Side-chain requirements of a minibinder for a Flavobacteriaceae FHA domain-containing protein

A protein surface that mixes aromatic rings with charged and polar groups poses a double problem, since a binder must cover the rings while compensating any polar group that it strips of water. The site examined here, on an FHA domain-containing protein from Flavobacteriaceae, was of this kind, and its partner was a 63-residue helical minibinder. All structures were computed, and each verdict on binding was a prediction from the modelled interface rather than a measurement.

Target sequence: MTLIKKKNTFKTPQMIVDDIRYGFHRITSQNNPIYSITITNTGCKTTEELRFFLTNKLFNQINKDYKNSFEKLNYLFVIEYPTKVSMGNQIPDSCDVHTHIVLETTISPQHLEYYIQTTFKNPNIHIEDITKRDDKNEYVNYLIKQKDLLTNDNYNYKISI

Starting binder sequence: MKLPTQEEIEQIKELFETDSFVRDGFDHFVAKTGNGDPEAFARMLKKNFGRLFRAILRRYKDR

Backbone model:
């Protein structure tokens, strides 16, 4: 058996939670708008597939388009299984996965929605400006609610700062 | 040719008054570059945002 990863390190669930909390604080401490984005009905059936669509299609396209305007995207995301799956005995090979994204950007919500709609076939999109919310610390608890599944490189989170 | 035509520029300018998607894009361009010239916005769109440029022109056609 060949391990694919390996210098990229094993992290315990608590180490991943700590990373997410730290990334969330770094992103939400910026002076630019902070958005919470939820994408459901992604058409993706595994965490790996959705991670690829988020990283290599959505954010890559935004980065390519905005590279000459020097827009830096600071983001993190988590990918979640359906509640029934997350509470069950096993993760099926294929299930509807969805994502929560925290993004710091000057790009408008209308344009963010455009990029999401051109990345996913028929997504359900919710974008909320959380820049001035006073309950941000409780929002991070939503990001980690499936924390027991954040182990063993399940491909279900990324922090890009 | 990569430069927008005068017709394309005028179509984009007409949308500034009625289309918040186009206005948001222009306002973002102005905020980032300091350049308020609609022709410069149209050039940047056509050069760097080709799909978005065509989507904006379609909004004009469909208005």
């Amino acid at each position: 058996m060949t391990l694919i990863k390996k210098k990229n390190t094993f992290k315990t669930p608590q180490m991943i939670v700590d990373d997410i909390r730290y990334g969330f604080h770094r992103i939400t401490s910026q002076n630019n708008p902070i958005y919470s984005i939820t994408i459901t009905n992604t058409g993706c059936k595994t965490t790996e597939e959705l991670r690829f669509f988020l990283t290599n299609k959505l954010f890559n396209q935004i980065n390519k388009d905005y590279k000459n305007s020097f827009e830096k995207l600071n983001y993190l995301f988590v990918i979640e299984y359906p509640t029934k799956v997350s509470m069950g005995n096993q993760i099926p090979d294929s299930c509807d996965v969805h994502t929560h994204i925290v993004l710091e950007t000057t790009i408008s919500p209308q344009h963010l929605e455009y990029y999401i709609q051109t990345t996913f076939k028929n997504p359900n999109i919710h974008i909320e400006d959380i820049t001035k919310r006073d309950d941000k610390n409780e929002y991070v608890n939503y990001l980690i609610k499936q924390k027991d599944l954040l182990t063993n490189d399940n491909y279900n989170y990324k922090i890009s700062i | 040719m990569k430069l927008p035509t005068q017709e394309e520029i005028e179509q984009i300018k007409e949308l500034f008054e009625t289309d918040s998607f186009v206005r948001d894009g222009f306002d973002h361009f102005v905020a980032k570059t300091g350049n308020g010239d609609p022709e410069a916005f149209a050039r940047m769109l056509k050069k760097n945002f080709g799909r978005l440029f065509r989507a904006i022109l379609r909004r004009y056609k469909d208005r």

In the starting model, helix 2 of the binder supplied most of the interface. Its Ser20, Phe21 and Asp24 gathered around target Gln110, its His28 lay against target Tyr66 and Thr106, and its Lys32 paired with target Glu71. Binder Phe49, in a loop, rested on target Asp65 and Tyr66, and binder Leu52, in helix 4, on target Tyr114. Each mutant was made from and compared with the incumbent, the best design up to that point.

1. Glutamate in place of Asp24 in the binder was expected to lower affinity sharply. The aspartate had lain against target Ser108 and hydrogen-bonded to Gln110, whereas the mutant could not be placed reliably on the target. Because the charge was unchanged, the extra methylene probably carried the carboxylate beyond the position that suited these partners.

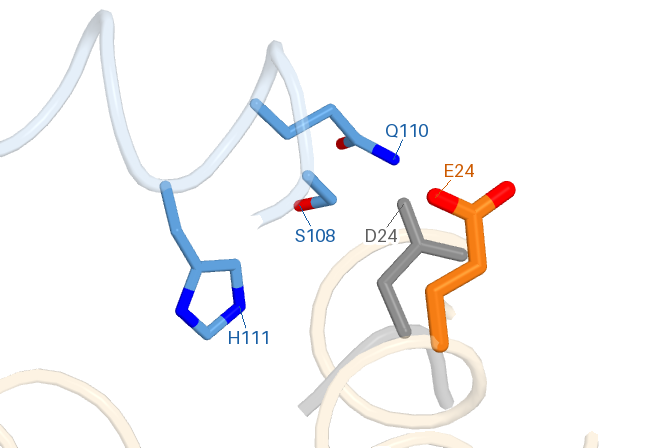
Glutamate (orange) in place of binder Asp24 (gray), overlaid on the incumbent's pose, with target Ser108, Gln110 and His111 in blue. These views use one predicted model apiece and draw its polar contacts as dashes; some don't hold up in repeat predictions, and the text doesn't count them.

2. Tryptophan in place of Leu52 was predicted to be strongly destabilizing for binding. Leucine had made a nonpolar contact with target Tyr114, and no dependable complex emerged after the mutation. A rigid indole may have needed more room than was available between helix 4 and the target.

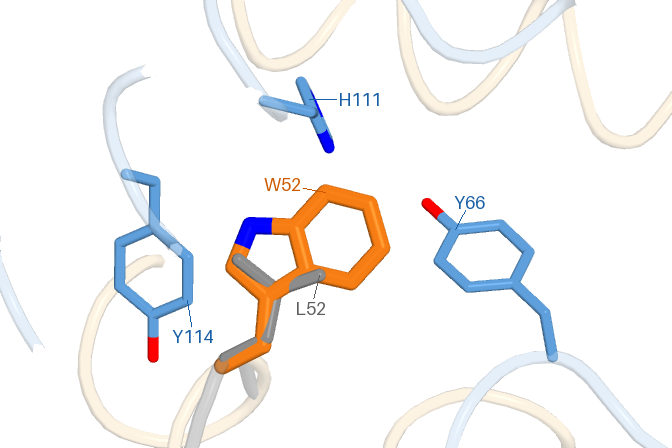
Tryptophan in place of binder Leu52, overlaid on the incumbent's pose, with target Tyr66, His111 and Tyr114.

3. With methionine in place of His28, the binder ranked alongside the incumbent in predicted affinity. Histidine had touched target Tyr66 and hydrogen-bonded to the side chain and backbone of Thr106; methionine settled instead against target Ile107, Ser108 and His111. New packing apparently offset the lost hydrogen bonds, and the mutation was not retained.

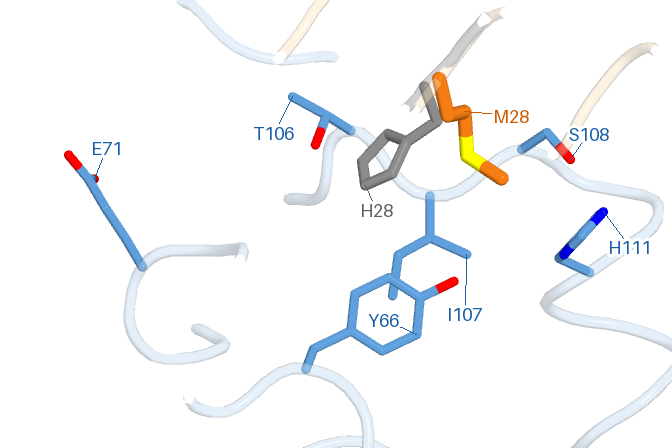
Methionine in place of binder His28, with target Tyr66, Glu71, Thr106, Ile107, Ser108 and His111.

4. When the binder took on glutamate in place of Phe21 and phenylalanine in place of Leu52, its predicted engagement was impaired. Phe21 had covered target Gln110, His111 and Tyr114, the last shared with Leu52, but the mutant's position was uncertain. A carboxylate would plausibly suit that aromatic patch poorly, although the two mutations could not be judged separately.

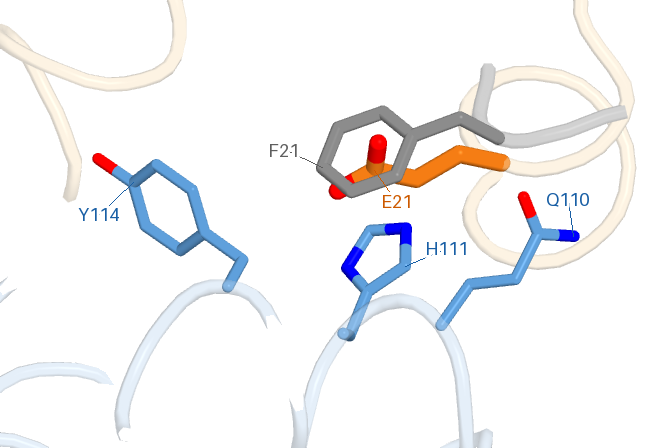
Glutamate in place of binder Phe21, overlaid on the incumbent's pose, with target Gln110, His111 and Tyr114.

5. Lysine in place of Asp24 was expected to reduce affinity greatly. No credible arrangement succeeded the aspartate's contacts with target Ser108 and Gln110. Lysine is longer, oppositely charged and unable to accept a hydrogen bond at its protonated tip, so this result and that for glutamate suggested a need for a short acceptor.

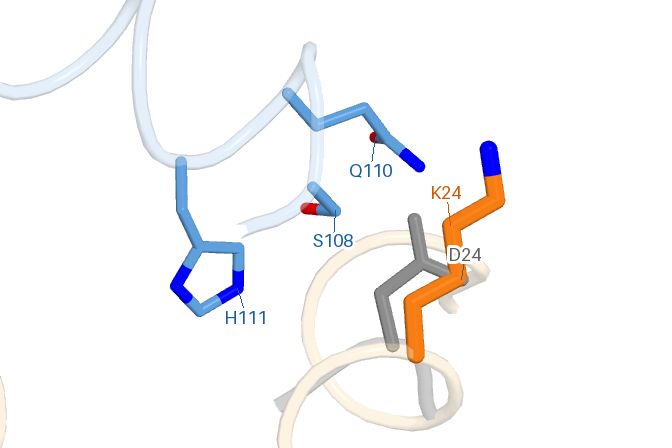
Lysine in place of binder Asp24, overlaid on the incumbent's pose, with target Ser108, Gln110 and His111.

6. For isoleucine in place of Lys32, the computed verdict was a severe destabilization of binding. The lysine had formed a salt bridge with Glu71 in a target loop, which a branched hydrocarbon cannot reproduce. The mutant lacked a well-defined binding mode, suggesting that the ion pair helped to anchor helix 2.

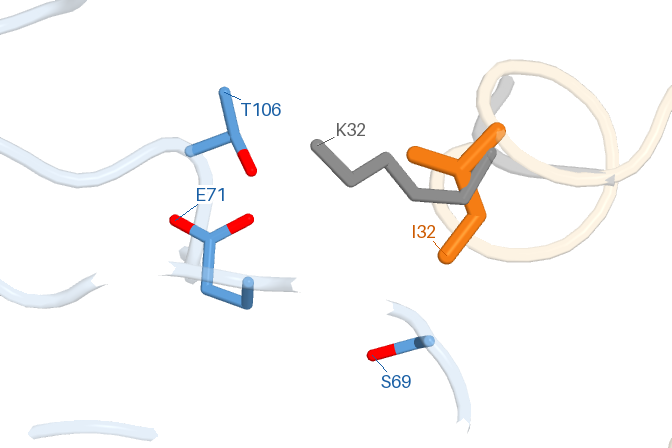
Isoleucine in place of binder Lys32, overlaid on the incumbent's pose, with target Ser69, Glu71 and Thr106.

7. With alanine in place of Arg51, the binder fell far below the incumbent in predicted affinity. This helix 4 arginine had only grazed target Gln61 and Tyr114, yet its removal left the complex poorly defined. Such marginal contacts did not explain the size of the loss.

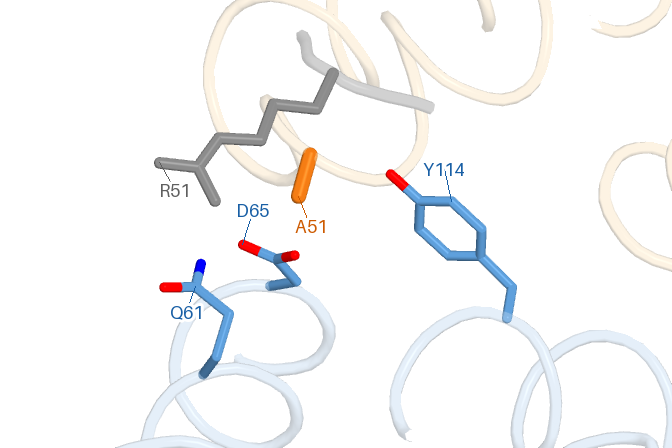
Alanine in place of binder Arg51, with target Gln61, Asp65 and Tyr114.

8. Given glutamate in place of Ser20 and leucine in place of Phe21, the binder was predicted to engage the target much more weakly. Ser20 had hydrogen-bonded to target Gln110, while Phe21 had spread across Gln110, His111 and Tyr114. The mutant yielded no trustworthy geometry, and the added charge, the missing ring or both could have been responsible.

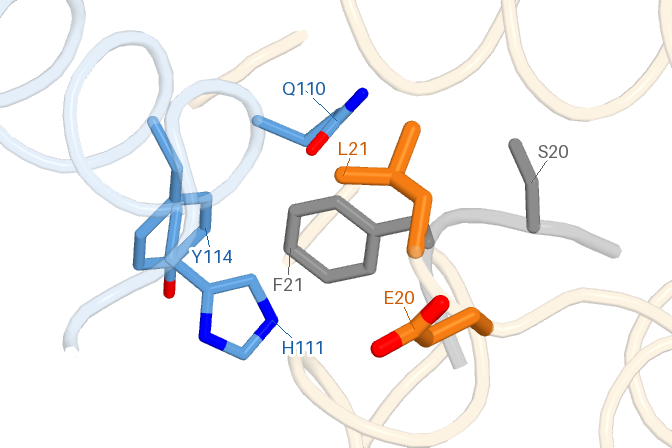
Glutamate and leucine in place of binder Ser20 and Phe21, with target Gln110, His111 and Tyr114.

9. Glutamine in place of Phe49 was expected to raise affinity substantially, and this mutant became the incumbent. Phenylalanine had rested on target Asp65 and Tyr66; glutamine stayed against Asp65 and hydrogen-bonded to its backbone. Elsewhere, binder Leu52 gained contact with target His111, and binder His28 lost its bond to the backbone of target Thr106. A slimmer, more flexible loop residue may have allowed the whole interface to settle better.

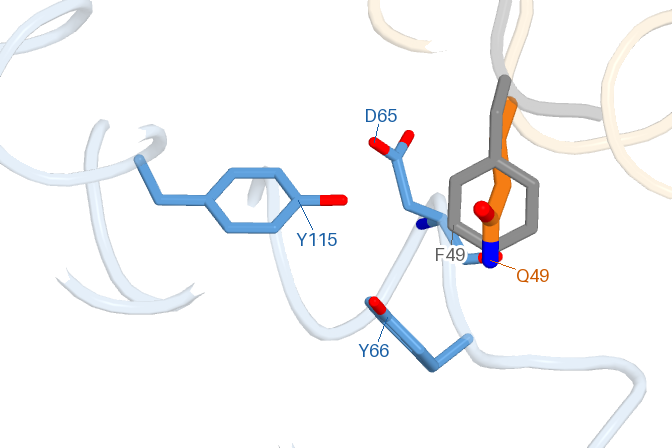
Glutamine in place of binder Phe49, with target Asp65, Tyr66 and Tyr115.

10. Tyrosine in place of Leu52 was computed to be highly destabilizing for binding. Leucine now lay against target His111 as well as Tyr114, and the mutant could not be positioned with any assurance. As with tryptophan, a bulky, rigid ring seemed ill suited to the space beside the target's own rings.

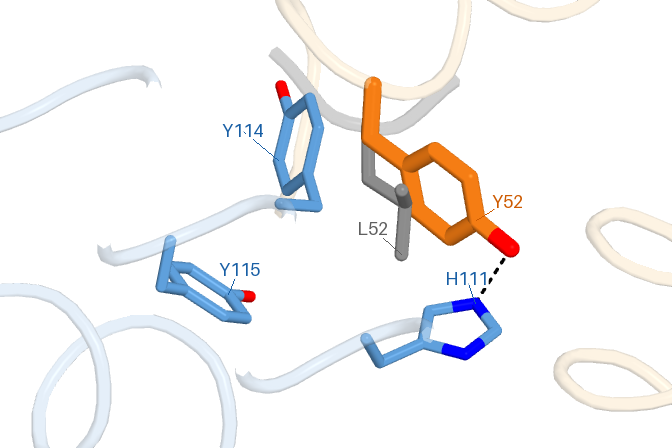
Tyrosine in place of binder Leu52, with target His111, Tyr114 and Tyr115.

11. With histidine in place of Asn48, predicted binding was about level with that of the incumbent, which was kept. The asparagine, in helix 3, had only brushed target Lys64, Asp65 and Asn68, whereas histidine leaned on Asn68 and hydrogen-bonded to it. At this peripheral position, the new bond perhaps did little more than replace one made with water.

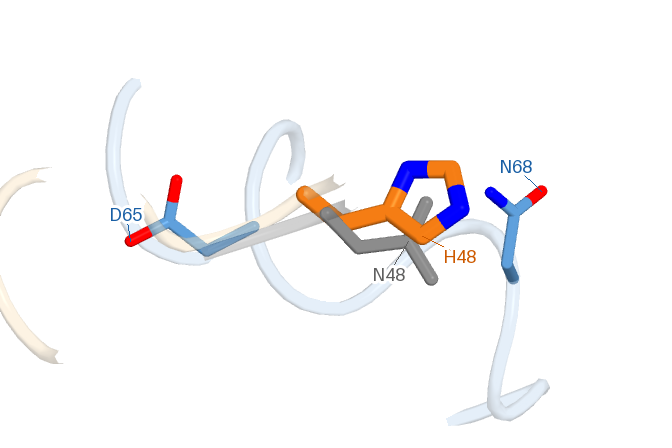
Histidine in place of binder Asn48, with target Asp65 and Asn68.

12. When tyrosine was put in place of Phe21 and valine in place of His28, modelled engagement was severely impaired. Phe21 had occupied the patch around target His111, and His28 had contacted target Tyr66, Thr106 and Ile107. No convincing complex was obtained. The added hydroxyl may have been hard to bury, or the short, branched valine may have fitted helix 2 poorly, but neither was tested alone.

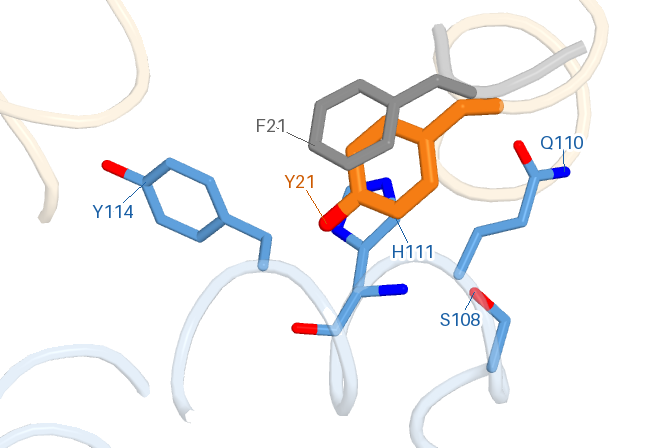
Tyrosine in place of binder Phe21, overlaid on the incumbent's pose, with target Ser108, Gln110, His111 and Tyr114.

13. Methionine in place of Leu52 was expected to raise affinity, and it was carried forward with Gln49. Methionine preserved the contacts with target His111 and Tyr114 and extended to Tyr115. Its unbranched chain and polarizable sulfur probably let it follow the contours of this aromatic cluster as the rigid replacements could not.

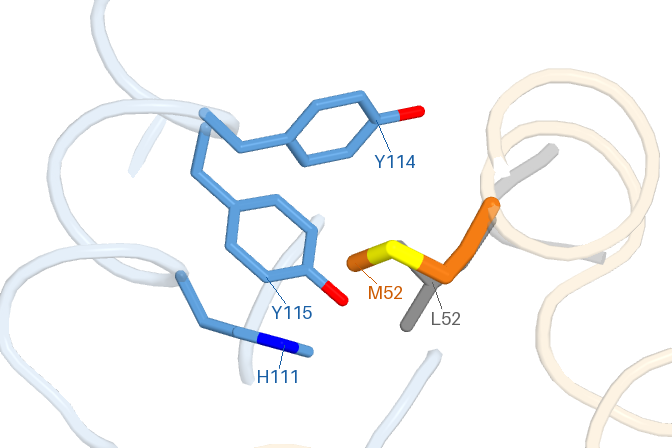
Methionine in place of binder Leu52, with target His111, Tyr114 and Tyr115.

14. For methionine in place of Asn48 together with glutamate in place of Met52, the predicted verdict was a large destabilization of binding. In the incumbent, Asn48 hydrogen-bonded to target Asn68 and Met52 sat among target His111, Tyr114 and Tyr115; the mutant's contacts could not be established. Burying a charge among those rings was a plausible cost, although a contribution from position 48 could not be excluded.

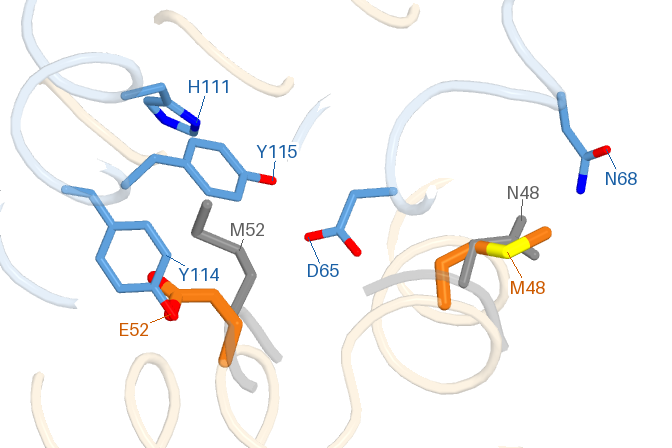
Methionine and glutamate in place of binder Asn48 and Met52, overlaid on the incumbent's pose, with target Asp65, Asn68, His111, Tyr114 and Tyr115.

15. With glutamine in place of Asp24 and asparagine in place of Gln49, the mutant was predicted to rank far below the incumbent. Gln24 kept the hydrogen bond to target Ser108 but lost that to Gln110. Asn49 still touched target Asp65, but exchanged the bond to its backbone for one to target Tyr115. Either change in length might have mattered, and polarity alone was apparently insufficient.

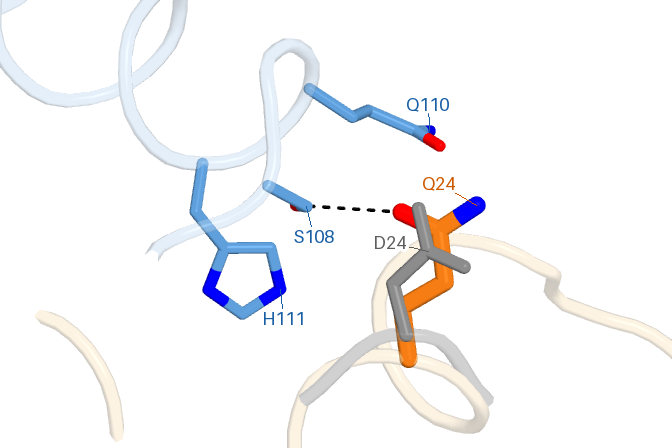
Glutamine in place of binder Asp24, with target Ser108, Gln110 and His111.

16. When the binder took on aspartate in place of Asn48, its predicted engagement was preserved, and the incumbent stood. Both residues hydrogen-bonded to target Asn68. They are nearly identical in shape, and the added negative charge appeared to bring little net benefit or penalty.

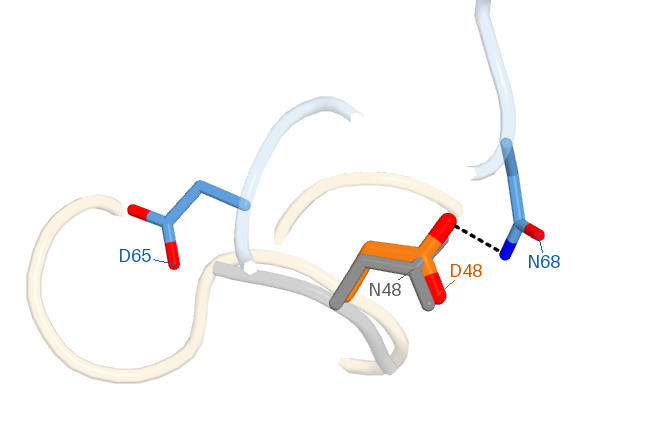
Aspartate in place of binder Asn48, with target Asp65 and Asn68.

17. Lysine in place of Asn48, combined with leucine in place of Met52, was expected to lower affinity steeply. Lysine lost the hydrogen bond to target Asn68 and merely skimmed that residue and Asp65. Leucine gave up target Tyr115, though it gained a backbone hydrogen bond with Tyr114. Binder Arg51 and Ala55 picked up contacts with target Gln61 and Tyr114, respectively, while binder His28 left target Ile107. The loss exceeded the earlier gain from Met52, hinting that lysine carried a cost of its own.

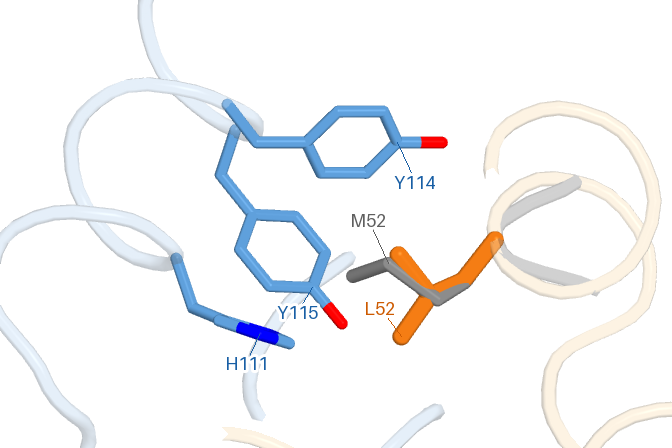
Leucine in place of binder Met52, with target His111, Tyr114 and Tyr115.

18. Threonine in place of Gly36 and methionine in place of Gln49 were together predicted to stabilize binding, and both were retained. Loop position 36 made no persistent target contact before or after. Met49 gave up the hydrogen bond to the backbone of target Asp65 and lay against Asp65 and Tyr66. A flexible chain may thus have mattered more than that bond, although an indirect effect of Thr36 on the binder's fold remained possible.

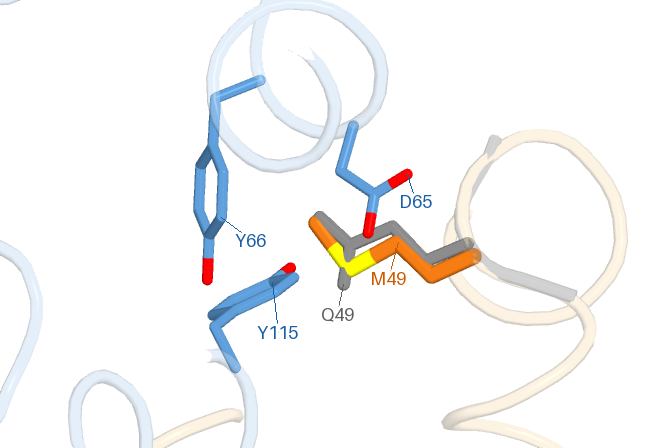
Methionine in place of binder Gln49, with target Asp65, Tyr66 and Tyr115.

The highest-ranked design of the series carried Thr36, Met49 and Met52. Its interface was modelled with confidence, and it was predicted to bind far better than the starting design.

Final binder sequence: MKLPTQEEIEQIKELFETDSFVRDGFDHFVAKTGNTDPEAFARMLKKNMGRMFRAILRRYKDR

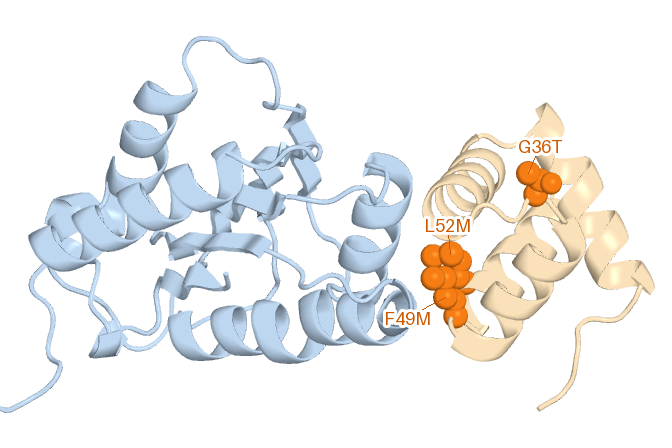
The final complex, with the target in pale blue, the binder in pale orange and the side chains that differ from the start as orange spheres.

Taken together, the predictions favored a binder anchored through helix 2, with a short carboxylate at position 24 for target Ser108 and Gln110, and a lysine at 32 for target Glu71. They also favored keeping Ser20 beside target Gln110 and Phe21 across target Gln110, His111 and Tyr114, although these binder residues were altered only in double mutants. Binder Arg51 was worth retaining despite its sparse contacts. There was more latitude at position 28, which accepted histidine or methionine, and at 48, which accepted asparagine, histidine or aspartate as a hydrogen-bonding partner for target Asn68.

At binder positions 49 and 52, the predictions favored long, unbranched, neutral side chains: glutamine or methionine at 49 against target Asp65, the methionine seen only with Thr36, and methionine at 52 against target His111, Tyr114 and Tyr115. They argued against lengthening Asp24, removing the Lys32 salt bridge, truncating Arg51 or placing bulky rings at 49 and 52, and, less directly, against presenting a negative charge to the target's aromatic cluster.